Student: The target is a four helix bundle protein from the Patescibacteria group: MYRFEKLRVYHNALILVEEVYRLTENLPIEEKFALINQLKRSTTSIVLNIAEGTGALGDIEFKSFLRIALKSLYETVAGLKIAEKLFKIDIRTALEKCEIVGKELNALIKSLSNQRLKTKN

The starting nanobody, numbered sequentially along its chain, is: EVQLVESGGGLVQPGRSLTLSCAASGFTYDVTLEGWYRQAPGKQRELVAAIYGGGTDYADSVKGRFTISRDNAKNSIYLQMNSLRPEDTALYYCARVERPNLFSFKEVWGQGTQVTVSS

Tutor: Every structure and outcome here is a computed prediction, not a measurement.

Student: If we swap in Val97Leu, does the binder hold onto the target any differently?

Tutor: Yes, its predicted hold is far weaker. Val97, in the binder's CDR3 loop, rests against target Phe65. Leucine is longer and branches farther from the backbone, so it may fit badly, but the variant has no reliable pose to confirm that.

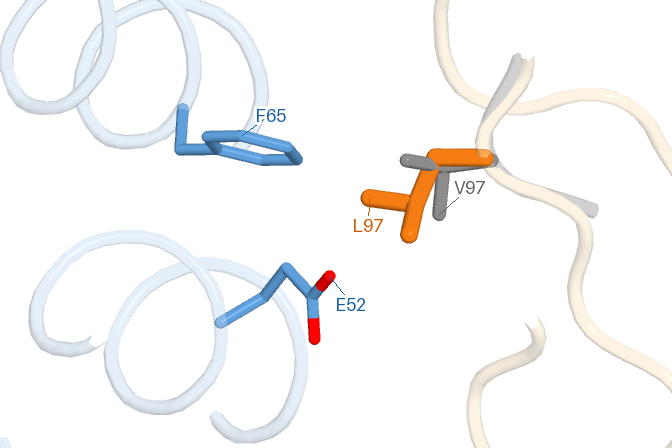
Val97Leu overlaid on the earlier pose near target Glu52 and Phe65, with the old side chain gray, the new one orange and target residues blue. Here and below, any dashes link polar atoms that lie close in one sampled model; the discussion ignores those that don't recur across predictions.

Student: After Arg99Asn, does the binder bind more or less avidly?

Tutor: Much less avidly, the prediction suggests. Arg99 in CDR3 lies against target Arg41 and Ser45, hydrogen bonding to Thr44 and the backbone of Arg41. Asparagine may be too short to reach them, though its placement is uncertain.

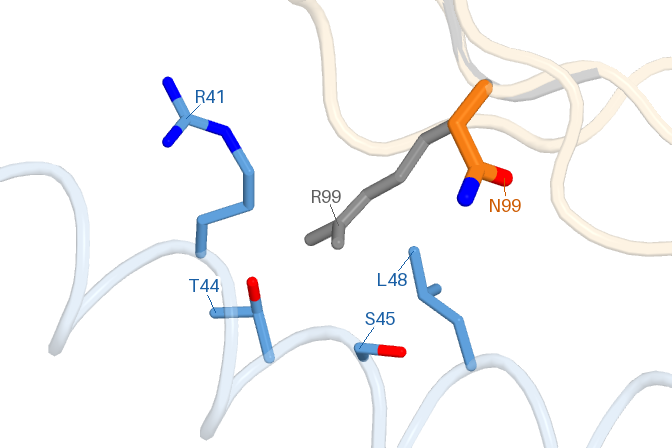
Arg99Asn overlaid on the earlier pose, with target Arg41, Thr44, Ser45 and Leu48.

Student: Tell me whether Tyr52Gln gains or loses affinity.

Tutor: It loses a great deal of predicted affinity. Tyr52 in CDR2 covers target Ser64 and Ile68. No dependable pose emerges with glutamine, which plausibly lacks the broad, flat surface that a ring offers this helix.

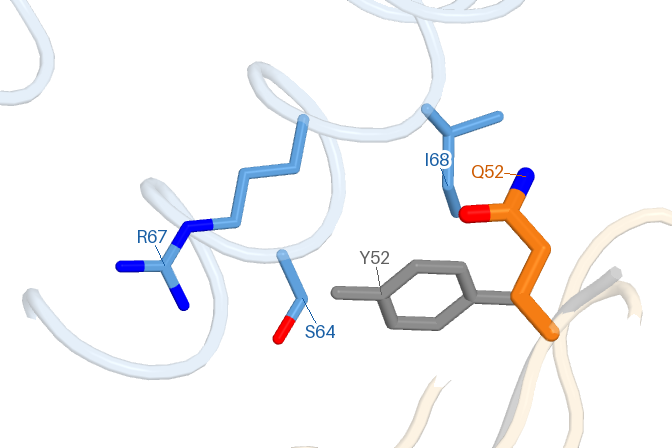
Tyr52Gln overlaid on the earlier pose, with target Ser64, Arg67 and Ile68.

Student: True or false: compared with the starting design, Glu107Arg changes binding very little.

Tutor: False; predicted binding improves greatly. Glu107 in CDR3 puts a negative charge near target Glu52, whereas arginine forms a salt bridge with target Glu61. Trading repulsion for attraction probably explains the gain. Binder Tyr37 and Trp109 also pick up target Leu57, and binder Thr32 meets target Phe65, although binder Arg99 and Leu102 lose hydrogen bonds. This becomes the best design so far, and Arg107 carries forward.

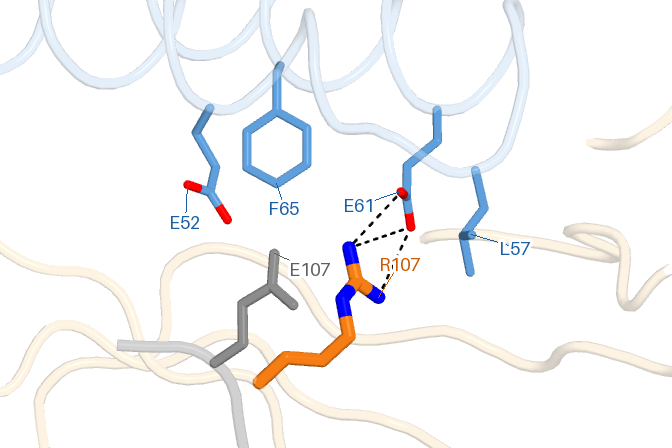
Glu107Arg with target Glu52, Leu57, Glu61 and Phe65.

Student: Does adding Phe105Pro reduce how well the binder holds on?

Tutor: Yes, the modelled hold is sharply reduced. Phe105 in CDR3 spans target Leu48, Asn49 and Glu52, while proline reaches only Glu52. Binder Leu102 and Phe103 move onto target Leu48, which suggests that the loop rearranges around proline's constrained backbone without making up the loss.

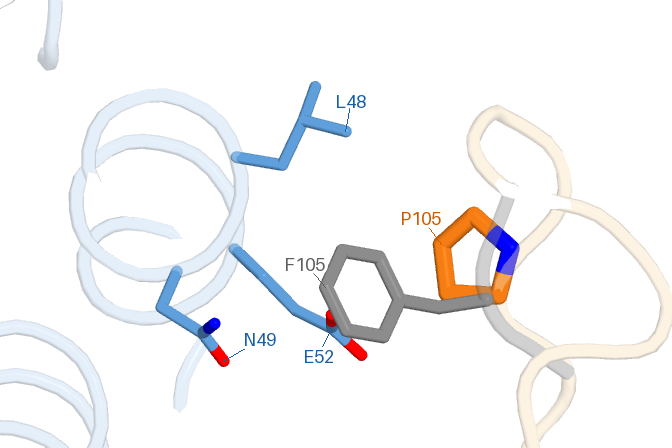
Phe105Pro with target Leu48, Asn49 and Glu52.

Student: If we swap in Tyr52Phe, is the hold any different?

Tutor: Not really; it is predicted to be about the same. Either ring lies against target Ser64, Arg67 and Ile68, so the hydroxyl appears dispensable. The best design so far keeps tyrosine.

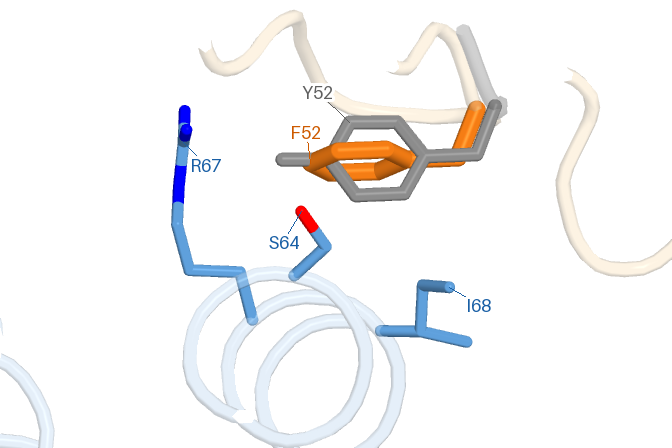
Tyr52Phe with target Ser64, Arg67 and Ile68.

Student: After Arg99Tyr, is binding more or less avid?

Tutor: Less avid, by prediction. In the best design so far, binder Arg99 hydrogen bonds to target Ser45 and sits near the like charge of Arg41. Tyrosine removes that repulsion, hydrogen bonds to target Arg41 and Thr44, and touches Ser45 and Leu48. Binder Thr32 loses target Phe65, but on balance the contacts look favorable and don't explain the decline.

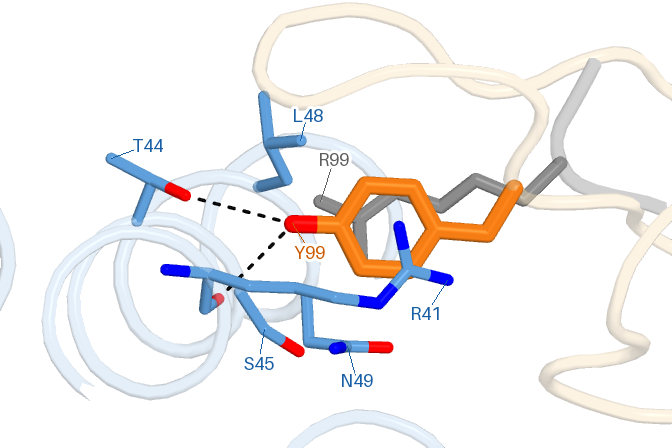
Arg99Tyr with target Arg41, Thr44, Ser45, Leu48 and Asn49.

Student: Tell me whether Phe105Trp gains or loses affinity.

Tutor: It loses heavily in computed affinity. Tryptophan keeps phenylalanine's contacts with target Leu48 and Glu52 but misses Asn49, and binder Leu102 shifts from target Arg41 to Leu48. The double ring may be too bulky to settle in the same way.

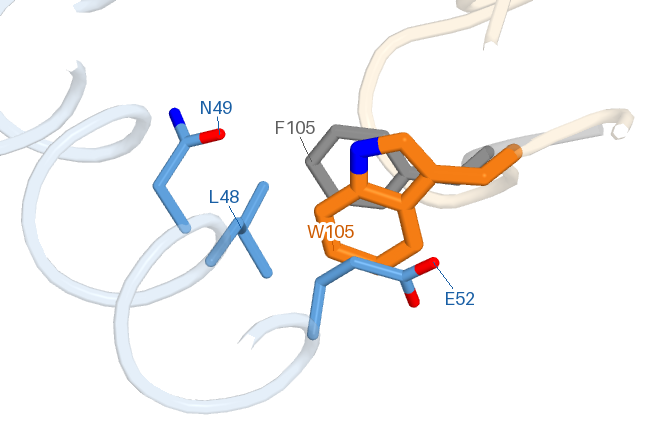
Phe105Trp with target Leu48, Asn49 and Glu52.

Student: True or false: against the best design so far, Phe105Lys changes binding very little.

Tutor: False; predicted binding deteriorates badly. Lysine might seem a natural partner for target Glu52, yet it only grazes that residue and gives up Leu48 and Asn49. A flexible, charged chain apparently cannot replace the ring's nonpolar packing.

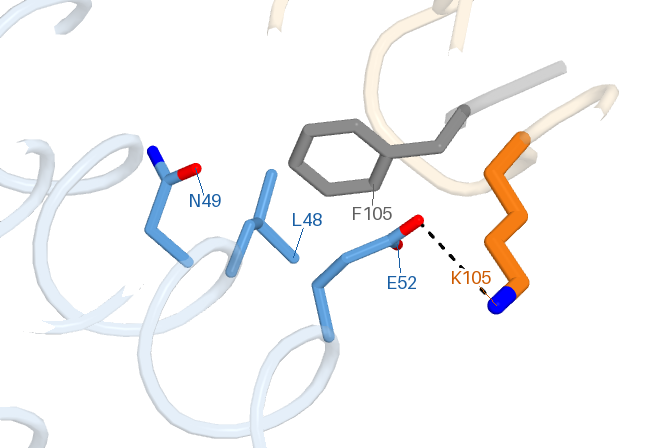
Phe105Lys with target Leu48, Asn49 and Glu52.

Student: With Val97Ile swapped in, does the binder hold on differently?

Tutor: Not really; the modelled hold is much as before. Isoleucine still meets target Phe65, though binder Thr32 and Leu33 slip off it. Unlike leucine, isoleucine shares valine's branch at the beta carbon, which may be why it is tolerated. Valine stays.

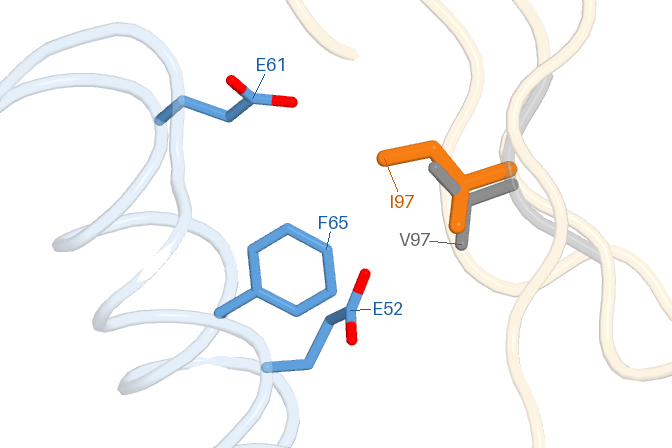
Val97Ile with target Glu52, Glu61 and Phe65.

Student: After Tyr58Leu, does it bind more or less avidly?

Tutor: Apparently neither; predicted binding looks unchanged. This CDR2 position only brushes target Ile60 with either side chain, so there is probably little to gain or lose. Tyrosine is retained.

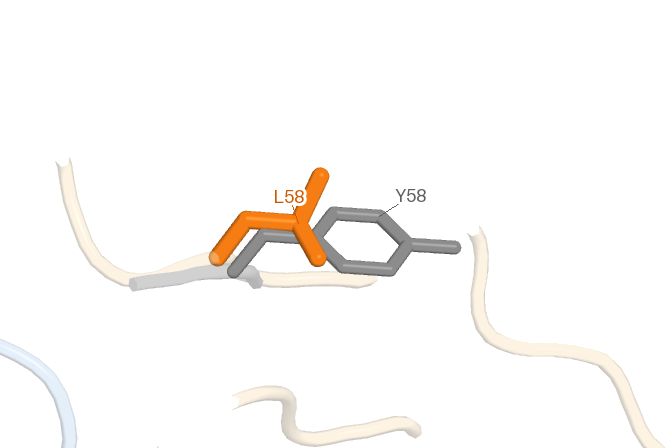
Tyr58Leu, with no target residue near enough to be drawn.

Student: Tell me whether Tyr52Gln gains or loses affinity now that the binder has Arg107.

Tutor: It again loses a lot of predicted affinity. The ring lying across target Ser64, Arg67 and Ile68 is gone, and the variant cannot be placed with confidence. The salt bridge elsewhere does not seem to compensate.

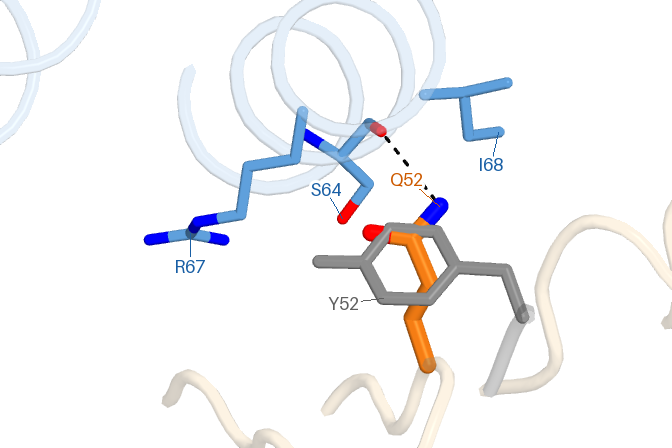
Tyr52Gln with target Ser64, Arg67 and Ile68.

Student: True or false: Phe105Leu changes binding very little.

Tutor: False; predicted binding improves. Leucine touches target Leu48, Asn49 and Glu52, just as phenylalanine does. Meanwhile binder Arg99 regains its packing against target Arg41 and its hydrogen bonds to that residue's backbone and to Thr44, though binder Thr32 leaves target Phe65. A smaller hydrophobic side chain may cover the same patch while letting the loop seat better. The best design so far now carries Phe105Leu/Glu107Arg.

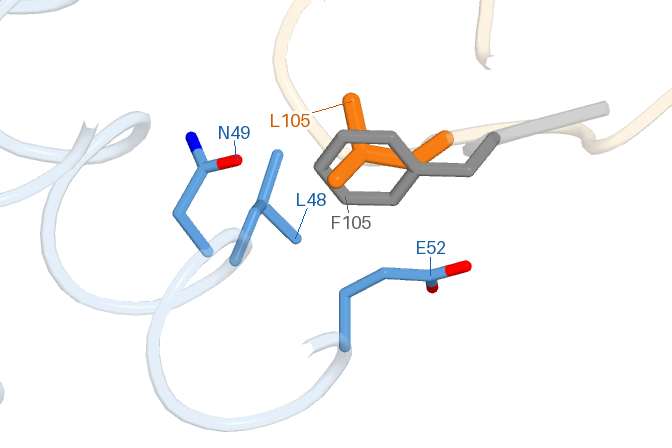
Phe105Leu with target Leu48, Asn49 and Glu52.

Student: Does Leu102Asp reduce that design's hold?

Tutor: No, the predicted hold is essentially unaffected. Leu102 in CDR3 leans on target Lys40 and Arg41; aspartate instead forms a salt bridge with Arg41. The backbone hydrogen bond to target Thr44 persists. Charge pairing seems to offset the lost packing, and leucine stays.

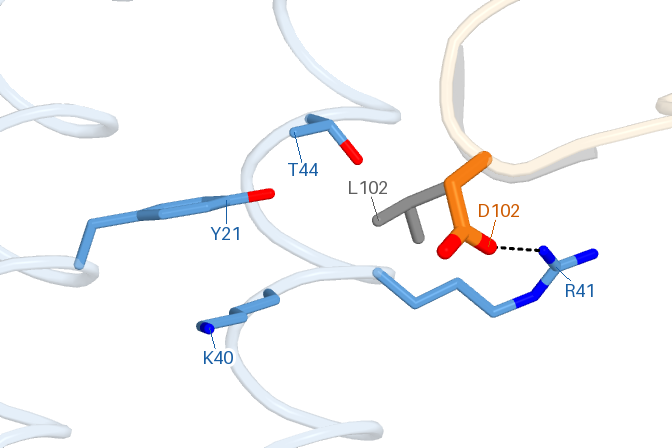
Leu102Asp with target Tyr21, Lys40, Arg41 and Thr44.

Student: If we swap in Ala59Val, does the hold change?

Tutor: Not really, according to the prediction. Both residues at this CDR2 position make only glancing contact with target Ile60, so the extra methyl groups appear to add little. Alanine is kept.

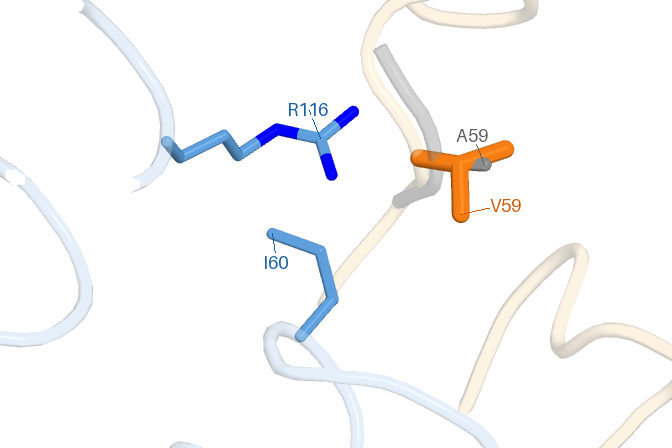
Ala59Val with target Ile60 and Arg116.

Student: After Arg99Leu, does the binder bind more or less avidly?

Tutor: Far less avidly, as modelled. Leucine still touches target Arg41 and bonds to it through the binder's backbone, but it loses the Ser45 contact and arginine's hydrogen bonds to Thr44 and the Arg41 backbone. Reach and a polar tip probably both matter, which would fit the milder loss with tyrosine.

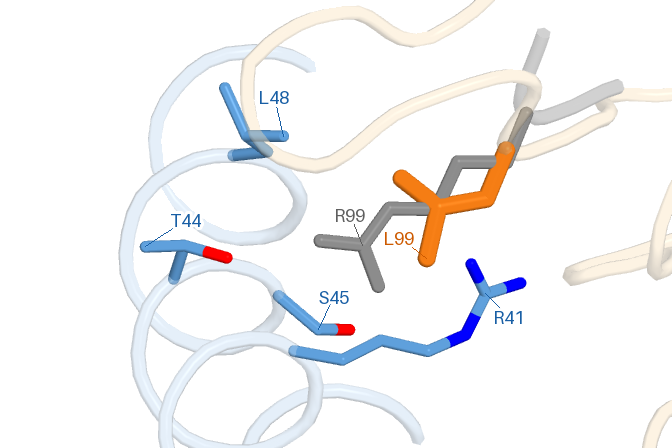
Arg99Leu with target Arg41, Thr44, Ser45 and Leu48.

Student: Tell me whether Tyr52Lys gains or loses affinity.

Tutor: Its predicted affinity falls steeply. Lysine removes the ring that covers target Ser64, Arg67 and Ile68, and could bring a positive charge close to Arg67. Without a trustworthy pose the cause is uncertain, but the missing ring is what it shares with glutamine.

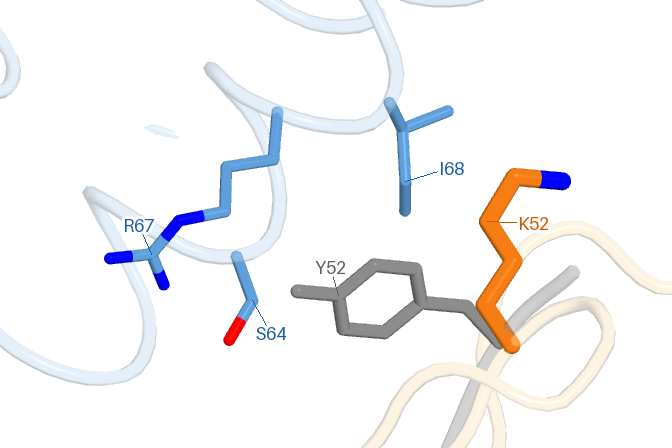
Tyr52Lys overlaid on the earlier pose, with target Ser64, Arg67 and Ile68.

Student: True or false: Leu105Thr changes binding very little.

Tutor: False; computed binding deteriorates greatly. Threonine hydrogen bonds to target Glu52 but gives up leucine's packing across Leu48, Asn49 and Glu52. Binder Arg99 also lets go of target Arg41. The polar contact seems a poor exchange for that coverage.

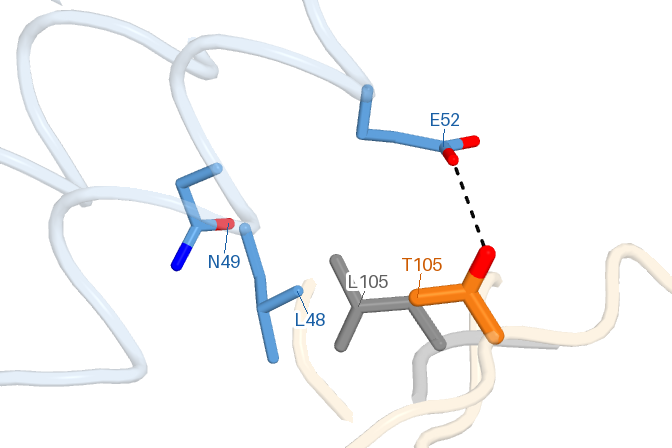
Leu105Thr with target Leu48, Asn49 and Glu52.

Student: Does Val97Tyr reduce how well the binder holds on?

Tutor: Yes, the expected hold is much reduced. Tyrosine keeps valine's contact with target Phe65 and adds packing and a hydrogen bond with Glu61. However, binder Arg99 leaves target Arg41 and pairs with Glu52, suggesting that the large ring pushes CDR3 into a less favorable arrangement.

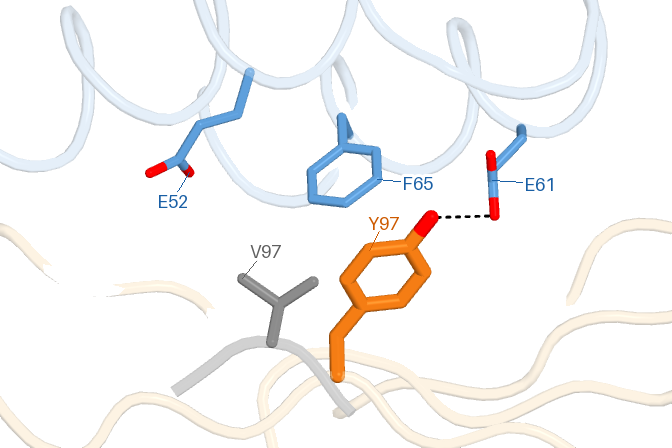
Val97Tyr with target Glu52, Glu61 and Phe65.

Student: Which design comes out best overall?

Tutor: The Phe105Leu/Glu107Arg variant, which has a confidently modelled interface and is predicted to bind far better than the start. Its sequence is: EVQLVESGGGLVQPGRSLTLSCAASGFTYDVTLEGWYRQAPGKQRELVAAIYGGGTDYADSVKGRFTISRDNAKNSIYLQMNSLRPEDTALYYCARVERPNLFSLKRVWGQGTQVTVSS

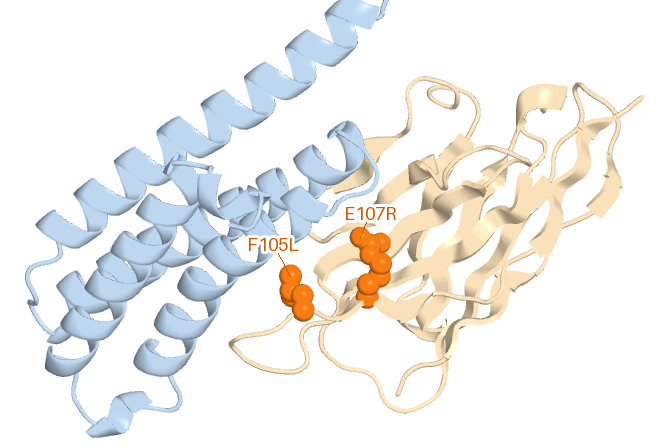
The final complex, with the target pale blue, the binder pale orange, and the substituted side chains Leu105 and Arg107 as orange spheres.

Student: So what does this target want from a binder?

Tutor: The predictions favor arginine at binder position 107, pairing with target Glu61, over an acid near Glu52. At 105 they favor a medium-sized hydrophobic side chain spanning target Leu48, Asn49 and Glu52: leucine first, then phenylalanine. Position 99 does best with arginine reaching target Arg41, Thr44 and Ser45. Position 52 calls for an aromatic ring over target Ser64, Arg67 and Ile68, and 97 for valine or isoleucine against target Phe65.

Binder Tyr37, Asp57 and Asp60 also make polar contacts with target Glu61, Arg67 and Arg116, respectively, though no variant tests them. Binder positions 58, 59 and 102 each tolerate the substitution tried, without benefit.

The predictions argue against removing the ring at 52, putting leucine or tyrosine at 97, replacing arginine at 99, or using proline, tryptophan, lysine or threonine at 105, even when the substitution offers a new hydrogen bond.